# Nanobody design against a Bacillaceae FeS cluster biogenesis domain-containing protein

Target sequence: MKLFITPEAEKQIKQKMRVNHSIVTLKYETEGCGCAVSGIPTLELINQQQVNEEDYVRVATDAMDVYIEKTKLVFFDDEMKIDYLQEKQIFRLSSPSEILNGRMSCQIN

Starting nanobody (numbered sequentially along the chain, as is the target): QVQLQESGGGLVQPGGSLRLSCAASGSISSIKAMGWYRQAPGKQRELVAAIYRSGSTYYADSVKGRFTISRDNAKNTVYLQMNSLKPEDTAVYYCTAVERRGMPLYWGQGTQVTVSS

Folding the sequences together gives this model.
Amino acid sequence: MKLFITPEAEKQIKQKMRVNHSIVTLKYETEGCGCAVSGIPTLELINQQQVNEEDYVRVATDAMDVYIEKTKLVFFDDEMKIDYLQEKQIFRLSSPSEILNGRMSCQIN
Amino acid sequence: QVQLQESGGGLVQPGGSLRLSCAASGSISSIKAMGWYRQAPGKQRELVAAIYRSGSTYYADSVKGRFTISRDNAKNTVYLQMNSLKPEDTAVYYCTAVERRGMPLYWGQGTQVTVSS
């Protein structure tokens, strides 16, 4: 899995970091019932104590490590980019073939 | 809409092998990834293996080197070859498919795999 973070996105993520919320995750929030489940990707800053090797994959990038829940990997692409849309002051998650979330928030949990 | 049909589960001795199949039908042109989850009694569901449209694969650490996921594009079928099976591999195995943009996720009905002497 390849993940690219643009310089501006890196800057914006780092500005939101806190001492005890410094682990960057790509979270997939699932919704729905019945035979289909849908959801959206979200950036989330979490505490080091919330990340573990059993539940997360570590994705190294030139900017920072990003953690993804192992059970959610299938929802992402094998190549992705995180950038920041200055006019809208929001993140975007994309792949070469699609936009996975054009208005991705970064949350602190 | 996408329909998934799993097959190939069963009872096998430790060290044995099984091959699971998952045939996809319906509106399959938008599928970007397919994979297998498993759930043992009293445990959370875990992603076992995935294959992306590009051909890239993912394996859980517990199955690396023993399980192989593959895709037959002509049949729209994904296989899970499970070798060197252990009692810890006992679970219901679910095929899944994900459309572009990560939505919707479709599930099969599940197939039981039991590894016991």
């Amino acid at each position: 899995m390849k993940l690219f973070i643009t310089p501006e996105a890196e800057k914006q993520i780092k500005q939101k970091m806190r001492v005890n919320h410094s682990i960057v995750t790509l979270k997939y929030e699932t919704e729905g019932c019945g035979c289909a489940v849908s959801g959206i990707p979200t950036l989330e800053l979490i505490n080091q104590q919330q990340v573990n090797e059993e539940d997360y994959v570590r994705v190294a990038t030139d900017a920072m490590d990003v953690y993804i829940e192992k059970t959610k990997l299938v929802f992402f692409d094998d190549e992705m980019k995180i950038d920041y849309l200055q006019e809208k002051q929001i993140f975007r998650l994309s792949s070469p073939s699609e936009i996975l979330n054009g208005r991705m928030s970064c949350q602190i949990n | 809409q996408v329909q998934l049909q799993e097959s190939g589960g069963g009872l096998v001795q430790p060290g044995g092998s099984l091959r699971l199949s998952c045939a996809a039908s319906g509106s399959i042109s938008s599928i970007k990834a397919m994979g297998w989850y498993r759930q043992a009694p009293g445990k959370q569901r875990e992603l076992v293996a995935a294959i992306y449209r590009s051909g890239s694969t993912y394996y859980a650490d517990s199955v690396k080197g023993r399980f192989t996921i593959s895709r037959d594009n002509a049949k729209n079928t994904v296989y899970l070859q499970m070798n060197s099976l252990k009692p810890e591999d006992t679970a219901v195995y679910y095929c899944t498919a994900v459309e572009r943009r990560g939505m919707p996720l479709y599930w099969g009905q599940g197939t039981q795999v039991t590894v016991s002497s």

All structures and outcomes here were computed, so "stronger" and "weaker" refer to predictions, not measured affinities.

## CDR2 and CDR3 at the acidic residues

The first mutant, Ser56→Thr + Arg100→Tyr + Arg101→Phe, was expected to be a stronger binder than the starting nanobody. In CDR2, Thr56 kept the serine's hydrogen bond and packing with target Asp78. In CDR3, Tyr100 touched target Ser97 as well as Glu98, while Phe101 kept the backbone hydrogen bond to Glu98 and added packing there. Binder Tyr52 also gained a hydrogen bond to the backbone of target Phe76. Neither arginine had formed a salt bridge, so aromatic packing may have been a better use of those positions, though no edit was isolated. This mutant became the template, the running best on which further edits were made.

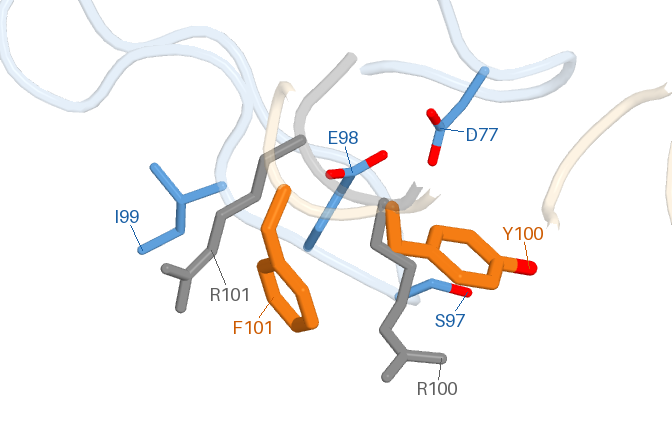
Arg100→Tyr and Arg101→Phe near target Asp77, Ser97 and Glu98, with old side chains in gray, new ones in orange and target residues in blue. The close-ups each come from a single predicted structure, whose polar contacts are dashed; the text goes by what most predictions agree on, which may be fewer bonds.

## Around target Leu73 to Asp78

Tyr52→Val + Val98→Asn + Leu105→Thr was expected to be a far weaker binder than the template, and could not be placed reliably on the target. Tyr52 had hydrogen-bonded to the backbone of target Leu73 and Phe76 and lain against Asp77 and Asp78. In CDR3, Val98 had touched target Val74 and Phe75, and Leu105 had touched Phe75. Removing the ring while making two hydrophobic contacts polar probably stripped away too much.

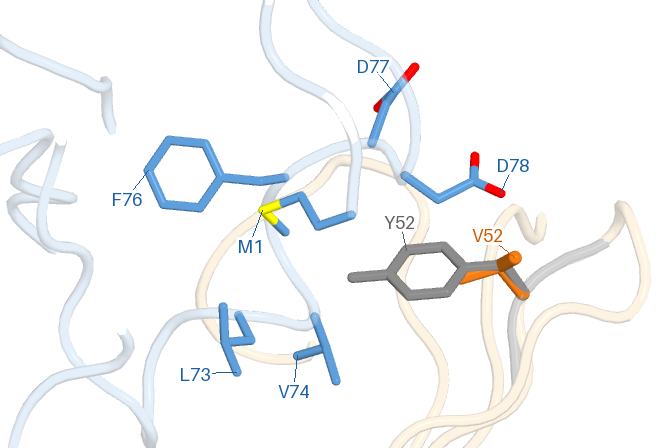
Tyr52→Val overlaid on the template's pose, beside target Leu73, Phe76, Asp77 and Asp78.

Tyr52→Phe + Val98→Met + Leu105→Ala was also expected to be a much weaker binder, again without a trustworthy pose. These edits were all nonpolar, but phenylalanine lacks the tyrosine hydroxyl, methionine is longer than valine, and alanine has little reach toward target Phe75. Hydrophobicity alone seemed insufficient, although the responsible edit remained unknown.

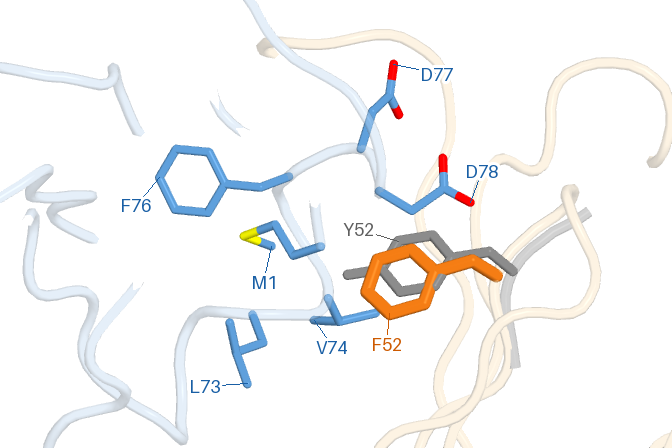
Tyr52→Phe beside target Leu73, Phe76, Asp77 and Asp78.

With Lys32→Met + Tyr52→Trp + Gly102→Asp, the nanobody was expected to be a stronger binder. In CDR1, Met32 gave up the lysine's salt bridges to target Asp77 and Glu98 and its hydrogen bond to the Phe75 backbone, and instead lay along Phe75, Phe76 and Asp77. Trp52 lost the hydrogen bond to target Leu73 but kept the one to Phe76, and its larger ring covered Met1, Leu73, Asp77 and Asp78. Asp102, replacing a CDR3 glycine that had only grazed the target, made no lasting contact.

Nearby, binder Tyr100 exchanged its contact with target Ser97 for packing and a hydrogen bond with Asp77, and binder Phe101 lost its backbone hydrogen bond. Broader packing plausibly outweighed the lost polar bonds. All three edits entered the template.

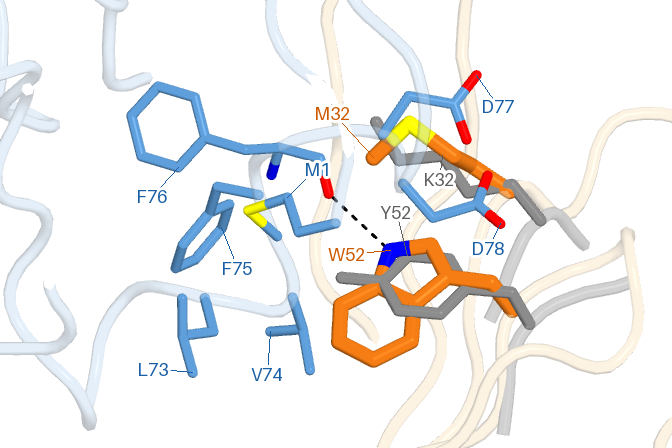
Tyr52→Trp and Lys32→Met against target Met1, Leu73, Phe75, Phe76, Asp77 and Asp78.

The single edit Val98→Lys was expected to give a stronger binder. Valine had touched target Val74 and Phe75, whereas lysine touched only Phe75 and formed no salt bridge. Binder Leu105 took up the contact with Val74, Tyr100 regained target Ser97, and Phe101 recovered its backbone hydrogen bond to target Glu98, although binder Met103 lost its contacts. The slender, flexible lysine may have let CDR3 settle better. Lys98 was carried forward into the template.

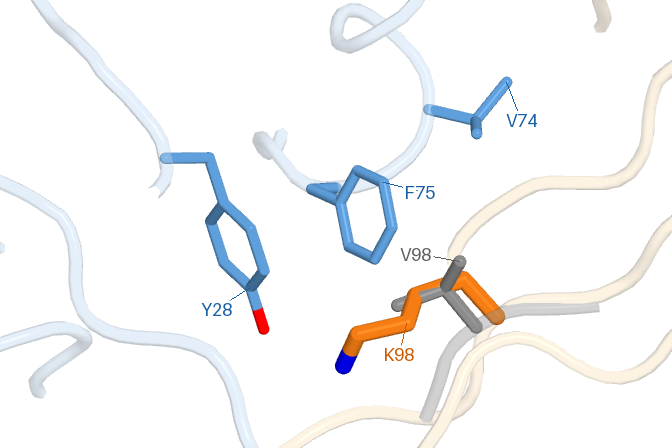
Val98→Lys near target Tyr28, Val74 and Phe75.

## CDR3 and the neighbouring loops

Tyr100→Asn was expected to be about as strong a binder as the template, which was kept. The tyrosine had rested on target Asp77, Ser97 and Glu98, while asparagine only brushed Glu98. Binder Phe101 picked up target Pro41 and Leu100, perhaps compensating, although binder Asp102 came close to the like charge of Glu98.

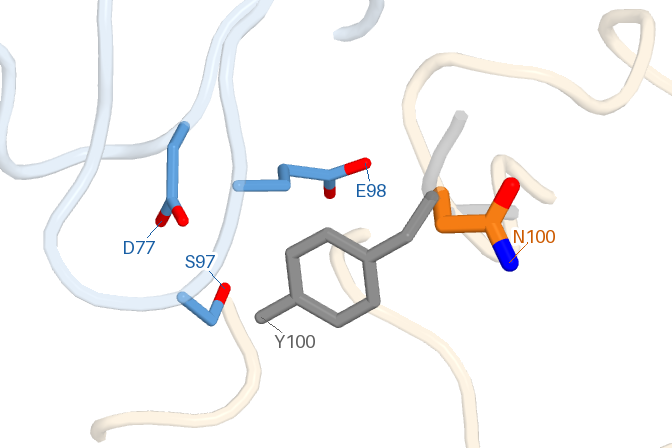
Tyr100→Asn near target Asp77, Ser97 and Glu98.

Met32→Lys + Thr56→Val + Phe101→Gly likewise left the expected binding strength about unchanged, and was not adopted. Lys32 recovered its salt bridges to target Asp77 and Glu98 and its hydrogen bond to the Phe75 backbone, in place of methionine's packing. Val56 still touched target Asp78 but could not hydrogen-bond to it. Gly101 lost the ring's packing on target Glu98 yet kept the backbone hydrogen bond, which needs no side chain. Either these exchanges were minor or they cancelled out.

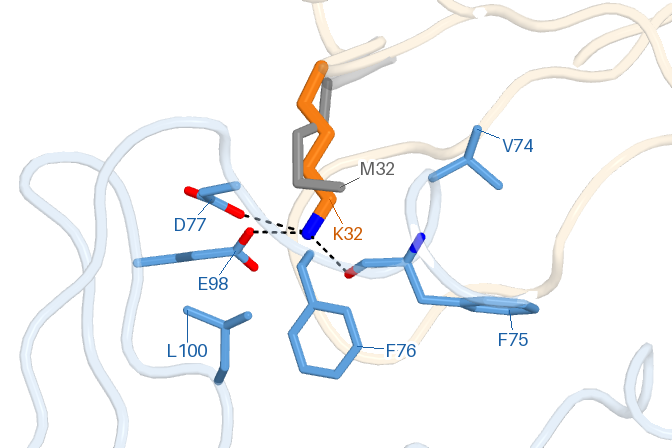
Met32→Lys beside target Phe75, Phe76, Asp77 and Glu98.

Lys98→Phe was expected to make a far weaker binder, and no dependable pose emerged. Lysine had lain against target Phe75, which might seem a natural partner for another ring. The site had accommodated a small valine and a flexible lysine, however, so a broad, rigid ring probably did not fit.

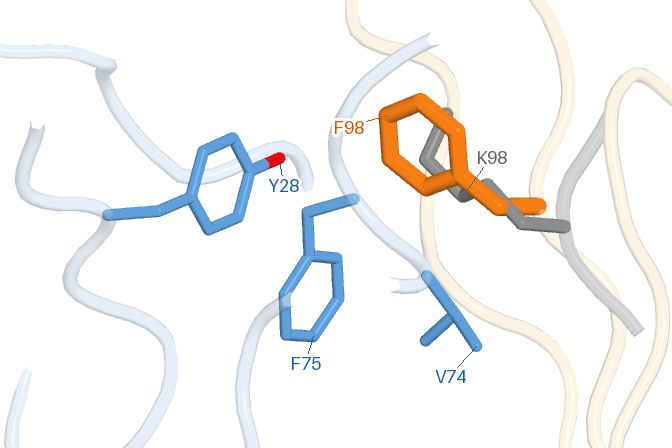
Lys98→Phe near target Tyr28, Val74 and Phe75.

A much weaker binder was expected from Ala33→Leu + Ala50→Ser + Tyr100→Arg, whose position on the target was uncertain. Both alanines, in CDR1 and CDR2 respectively, had sat at the edge of contact with target Val74. Leucine may have crowded that spot, and serine put a polar group near it. Arg100 removed the ring from target Asp77, Ser97 and Glu98, but the starting design had docked with arginine there, making the alanine edits likelier causes.

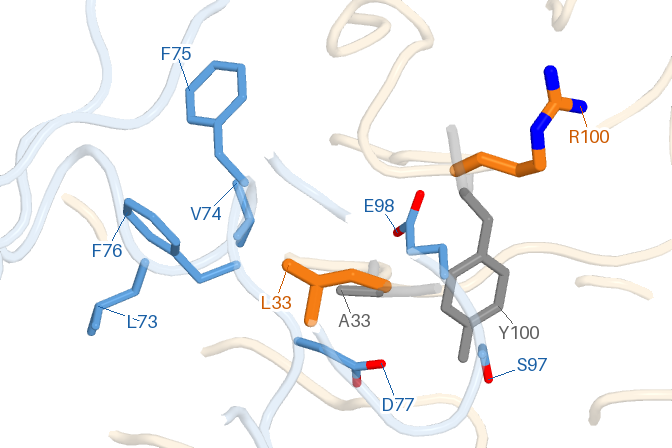
Tyr100→Arg and Ala33→Leu overlaid on the template's pose, near target Val74, Asp77, Ser97 and Glu98.

Ala50→Tyr + Asp102→Ser + Pro104→Thr was expected to be a far weaker binder too. Tyr50 reached target Val74, packing against it and hydrogen-bonding to its backbone, but binder framework residue Tyr37 lost its packing on target Thr71, and binder Trp52 lost Leu73. Thr104 only skimmed target Ala36 to Ser38, where proline had rested on Ala36, and Ser102 hardly reached target Glu98. The new ring may have displaced its neighbours, and losing proline may have loosened CDR3.

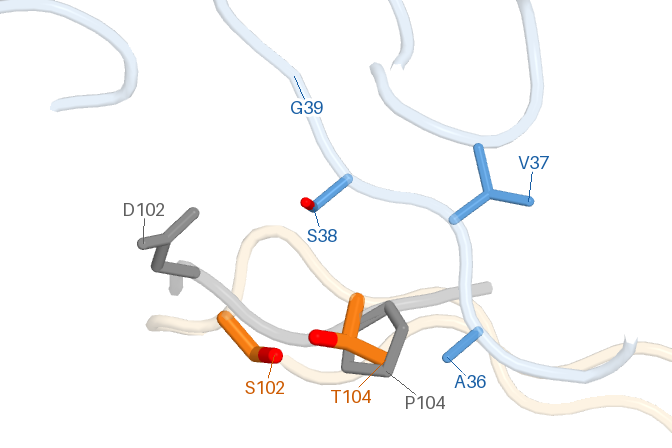
Pro104→Thr and Asp102→Ser near target Ala36, Val37, Ser38 and Gly39.

## CDR2, CDR1 and their target partners

For Ser54→Asn + Thr56→Tyr + Tyr58→Trp, the expectation was a far weaker binder, with no reliable docking. The small hydroxyl side chains of Ser54 and Thr56 had hydrogen-bonded to target Asp78, and Tyr58 had rested on target Leu73. Enlarging all three CDR2 residues probably crowded this arrangement.

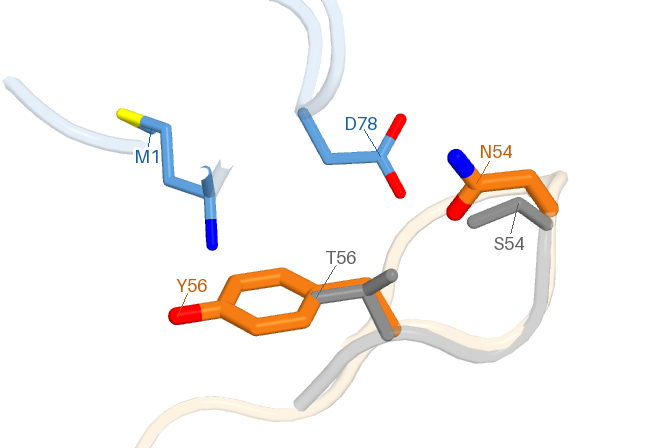
Thr56→Tyr and Ser54→Asn overlaid on the template's pose, near target Met1 and Asp78.

Trp52→His alone was expected to be a much weaker binder, and its pose was unresolved. Tryptophan had spanned target Met1, Leu73, Asp77 and Asp78 while hydrogen-bonding to the Phe76 backbone. Histidine can also donate a hydrogen bond, but its smaller, more polar ring probably could not provide the same reach and coverage.

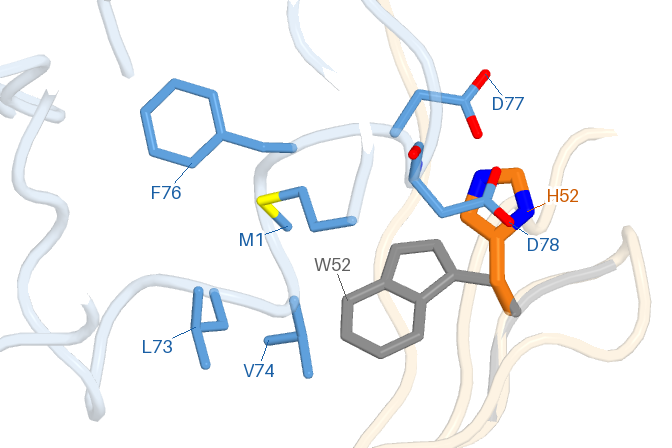
Trp52→His overlaid on the template's pose, among target Met1, Leu73, Phe76, Asp77 and Asp78.

The mutant Met32→His + Thr56→Asn + Tyr100→Asn was expected to be a weaker binder. His32 only grazed the target, losing methionine's packing along Phe75 to Asp77 without gaining lysine's salt bridges. Asn56 preserved the contacts with target Asp78. Asn100 again made little contact while binder Phe101 reached target Pro41 and Leu100, and binder Trp52 lost target Met1. Since Tyr100→Asn had been neutral alone, His32 was a plausible but unproven cause.

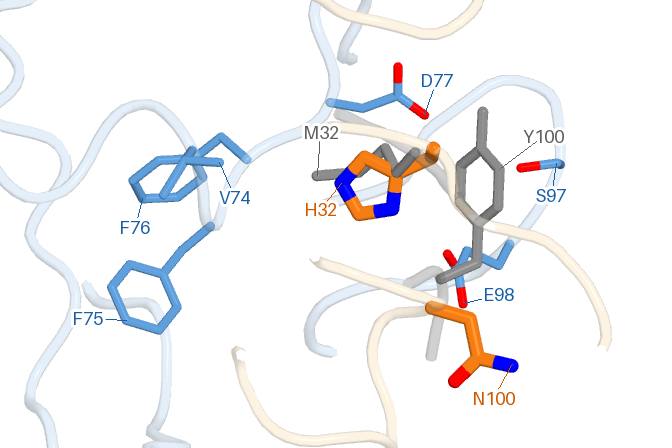
Met32→His and Tyr100→Asn near target Phe75, Phe76, Asp77, Ser97 and Glu98.

Met32→Lys by itself was expected to bind about as strongly as the template, which retained methionine. Lysine replaced the packing on target Phe75 and Phe76 with a hydrogen bond to the Phe75 backbone and salt bridges to Asp77 and Glu98. The two chemistries appeared interchangeable here, suggesting that the earlier gain with Met32 owed more to Trp52 or Asp102.

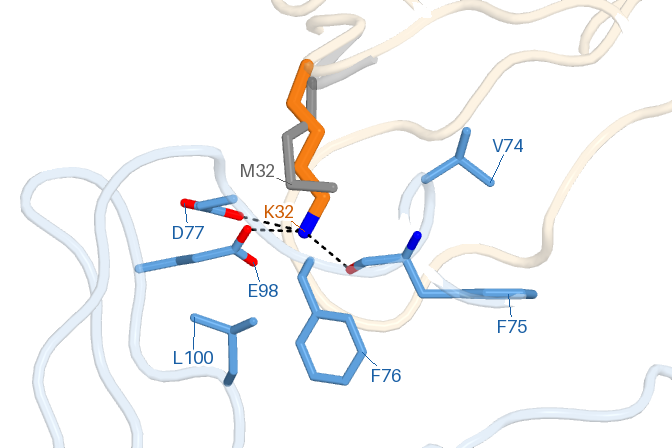
Met32→Lys beside target Phe75, Phe76, Asp77 and Glu98.

Met32→Lys + Trp52→Tyr + Thr56→Val was expected to yield a weaker binder. Lys32 formed its usual salt bridges, and Val56 lost the hydrogen bond to target Asp78. Tyr52 hydrogen-bonded to the backbone of target Leu73 instead of Phe76, and lacked tryptophan's packing on Met1 and Leu73. Lys32 and Val56 had appeared together in a neutral mutant, so the smaller ring was the likeliest cause.

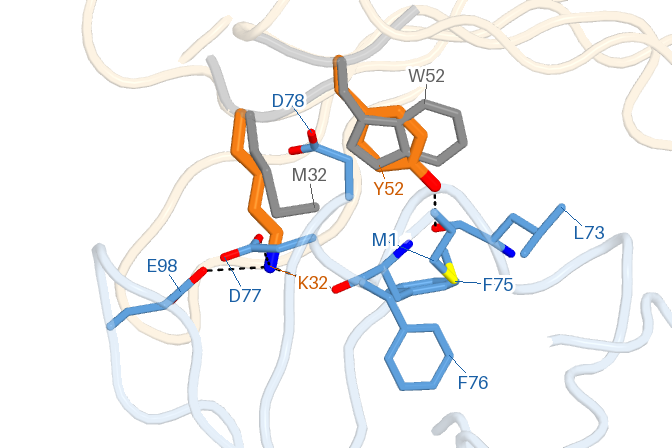
Trp52→Tyr and Met32→Lys near target Met1, Leu73, Phe75, Phe76, Asp77 and Glu98.

## Along CDR3

Met103→Pro was expected to be neither a stronger nor a weaker binder, and was not kept. Neither residue held a persistent contact with the target, and the loop apparently tolerated proline's backbone constraint.

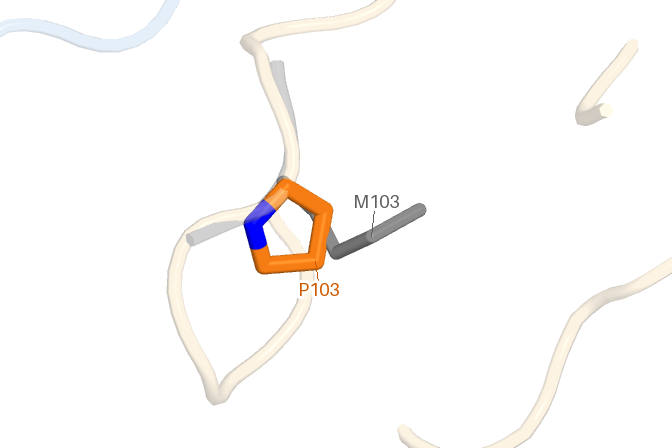
Met103→Pro, with no target residue close enough to be drawn.

Trp52→His + Asp102→Asn + Leu105→Phe was expected to be a far weaker binder and had no credible pose. Asp102 had made no lasting contact, while Leu105 had packed against target Val74 and Phe75. His52 had been enough alone to cause such a loss, so the result said little about the CDR3 edits except that they did not rescue it.

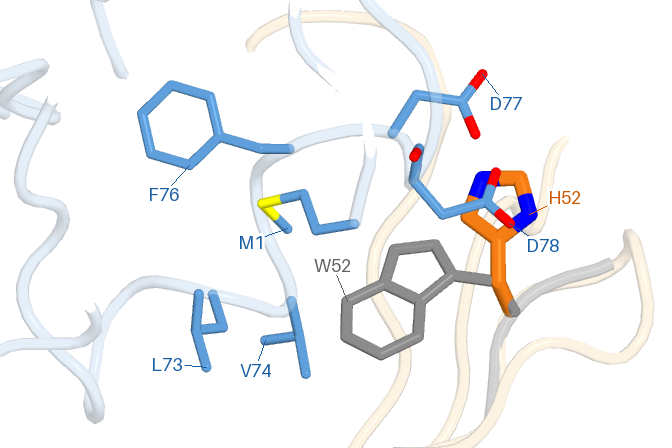
Trp52→His overlaid on the template's pose, beside target Met1, Leu73, Phe76, Asp77 and Asp78.

Lys98→Tyr was expected to produce a far weaker binder, again without a settled pose. It matched the phenylalanine result despite the added hydroxyl, supporting the inference that a ring was too bulky where lysine had lain against target Phe75.

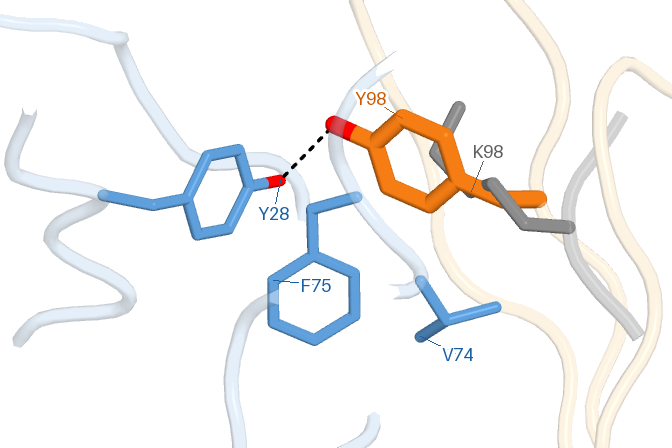
Lys98→Tyr near target Tyr28, Val74 and Phe75.

## The resulting interface

The best design was the template established by Val98→Lys. It carried Lys32→Met + Tyr52→Trp + Ser56→Thr + Val98→Lys + Arg100→Tyr + Arg101→Phe + Gly102→Asp, had a confidently predicted interface, and was expected to be a far stronger binder than the starting nanobody.

Final sequence: QVQLQESGGGLVQPGGSLRLSCAASGSISSIMAMGWYRQAPGKQRELVAAIWRSGTTYYADSVKGRFTISRDNAKNTVYLQMNSLKPEDTAVYYCTAKEYFDMPLYWGQGTQVTVSS

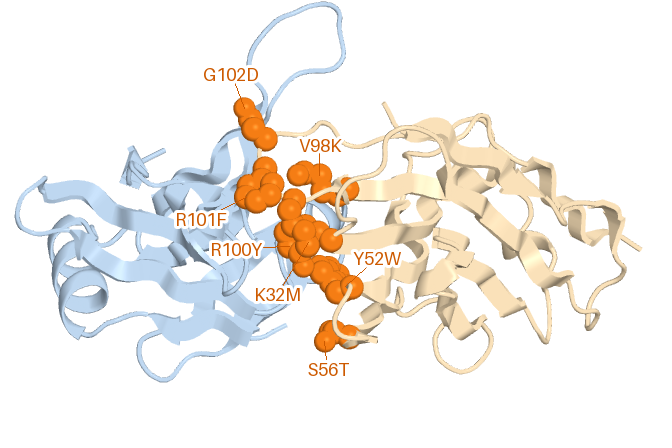
The whole final complex, with the target in pale blue, the binder in pale orange and side chains that differ from the start as orange spheres.

The predictions favored close, uncrowded packing on the target's helical Leu73, Val74 and Phe75, with hydrogen bonds to the adjoining loop. Binder Tyr37, Leu47, Tyr58 and Leu105 covered this helix, though none was edited alone. The clearest preferences were tryptophan at binder position 52, spanning target Met1, Leu73, Asp77 and Asp78 and hydrogen-bonding to Phe76, and flexible lysine at binder position 98, beside Phe75.

Target Asp78 was served by the small hydroxyl side chains of binder Ser54 and Thr56, although the hydrogen bond from position 56 seemed dispensable. Near target Asp77 and Glu98, binder position 32 accepted either methionine's packing or lysine's salt bridges. The rings at binder positions 100 and 101 were replaceable in some mutants, and position 103 tolerated proline.

The predictions argued most directly against histidine at binder position 52 and phenylalanine or tyrosine at 98. On the less certain evidence of combined edits, they also disfavored histidine at 32, added bulk at 33 or 50, and enlarging 54, 56 and 58 together.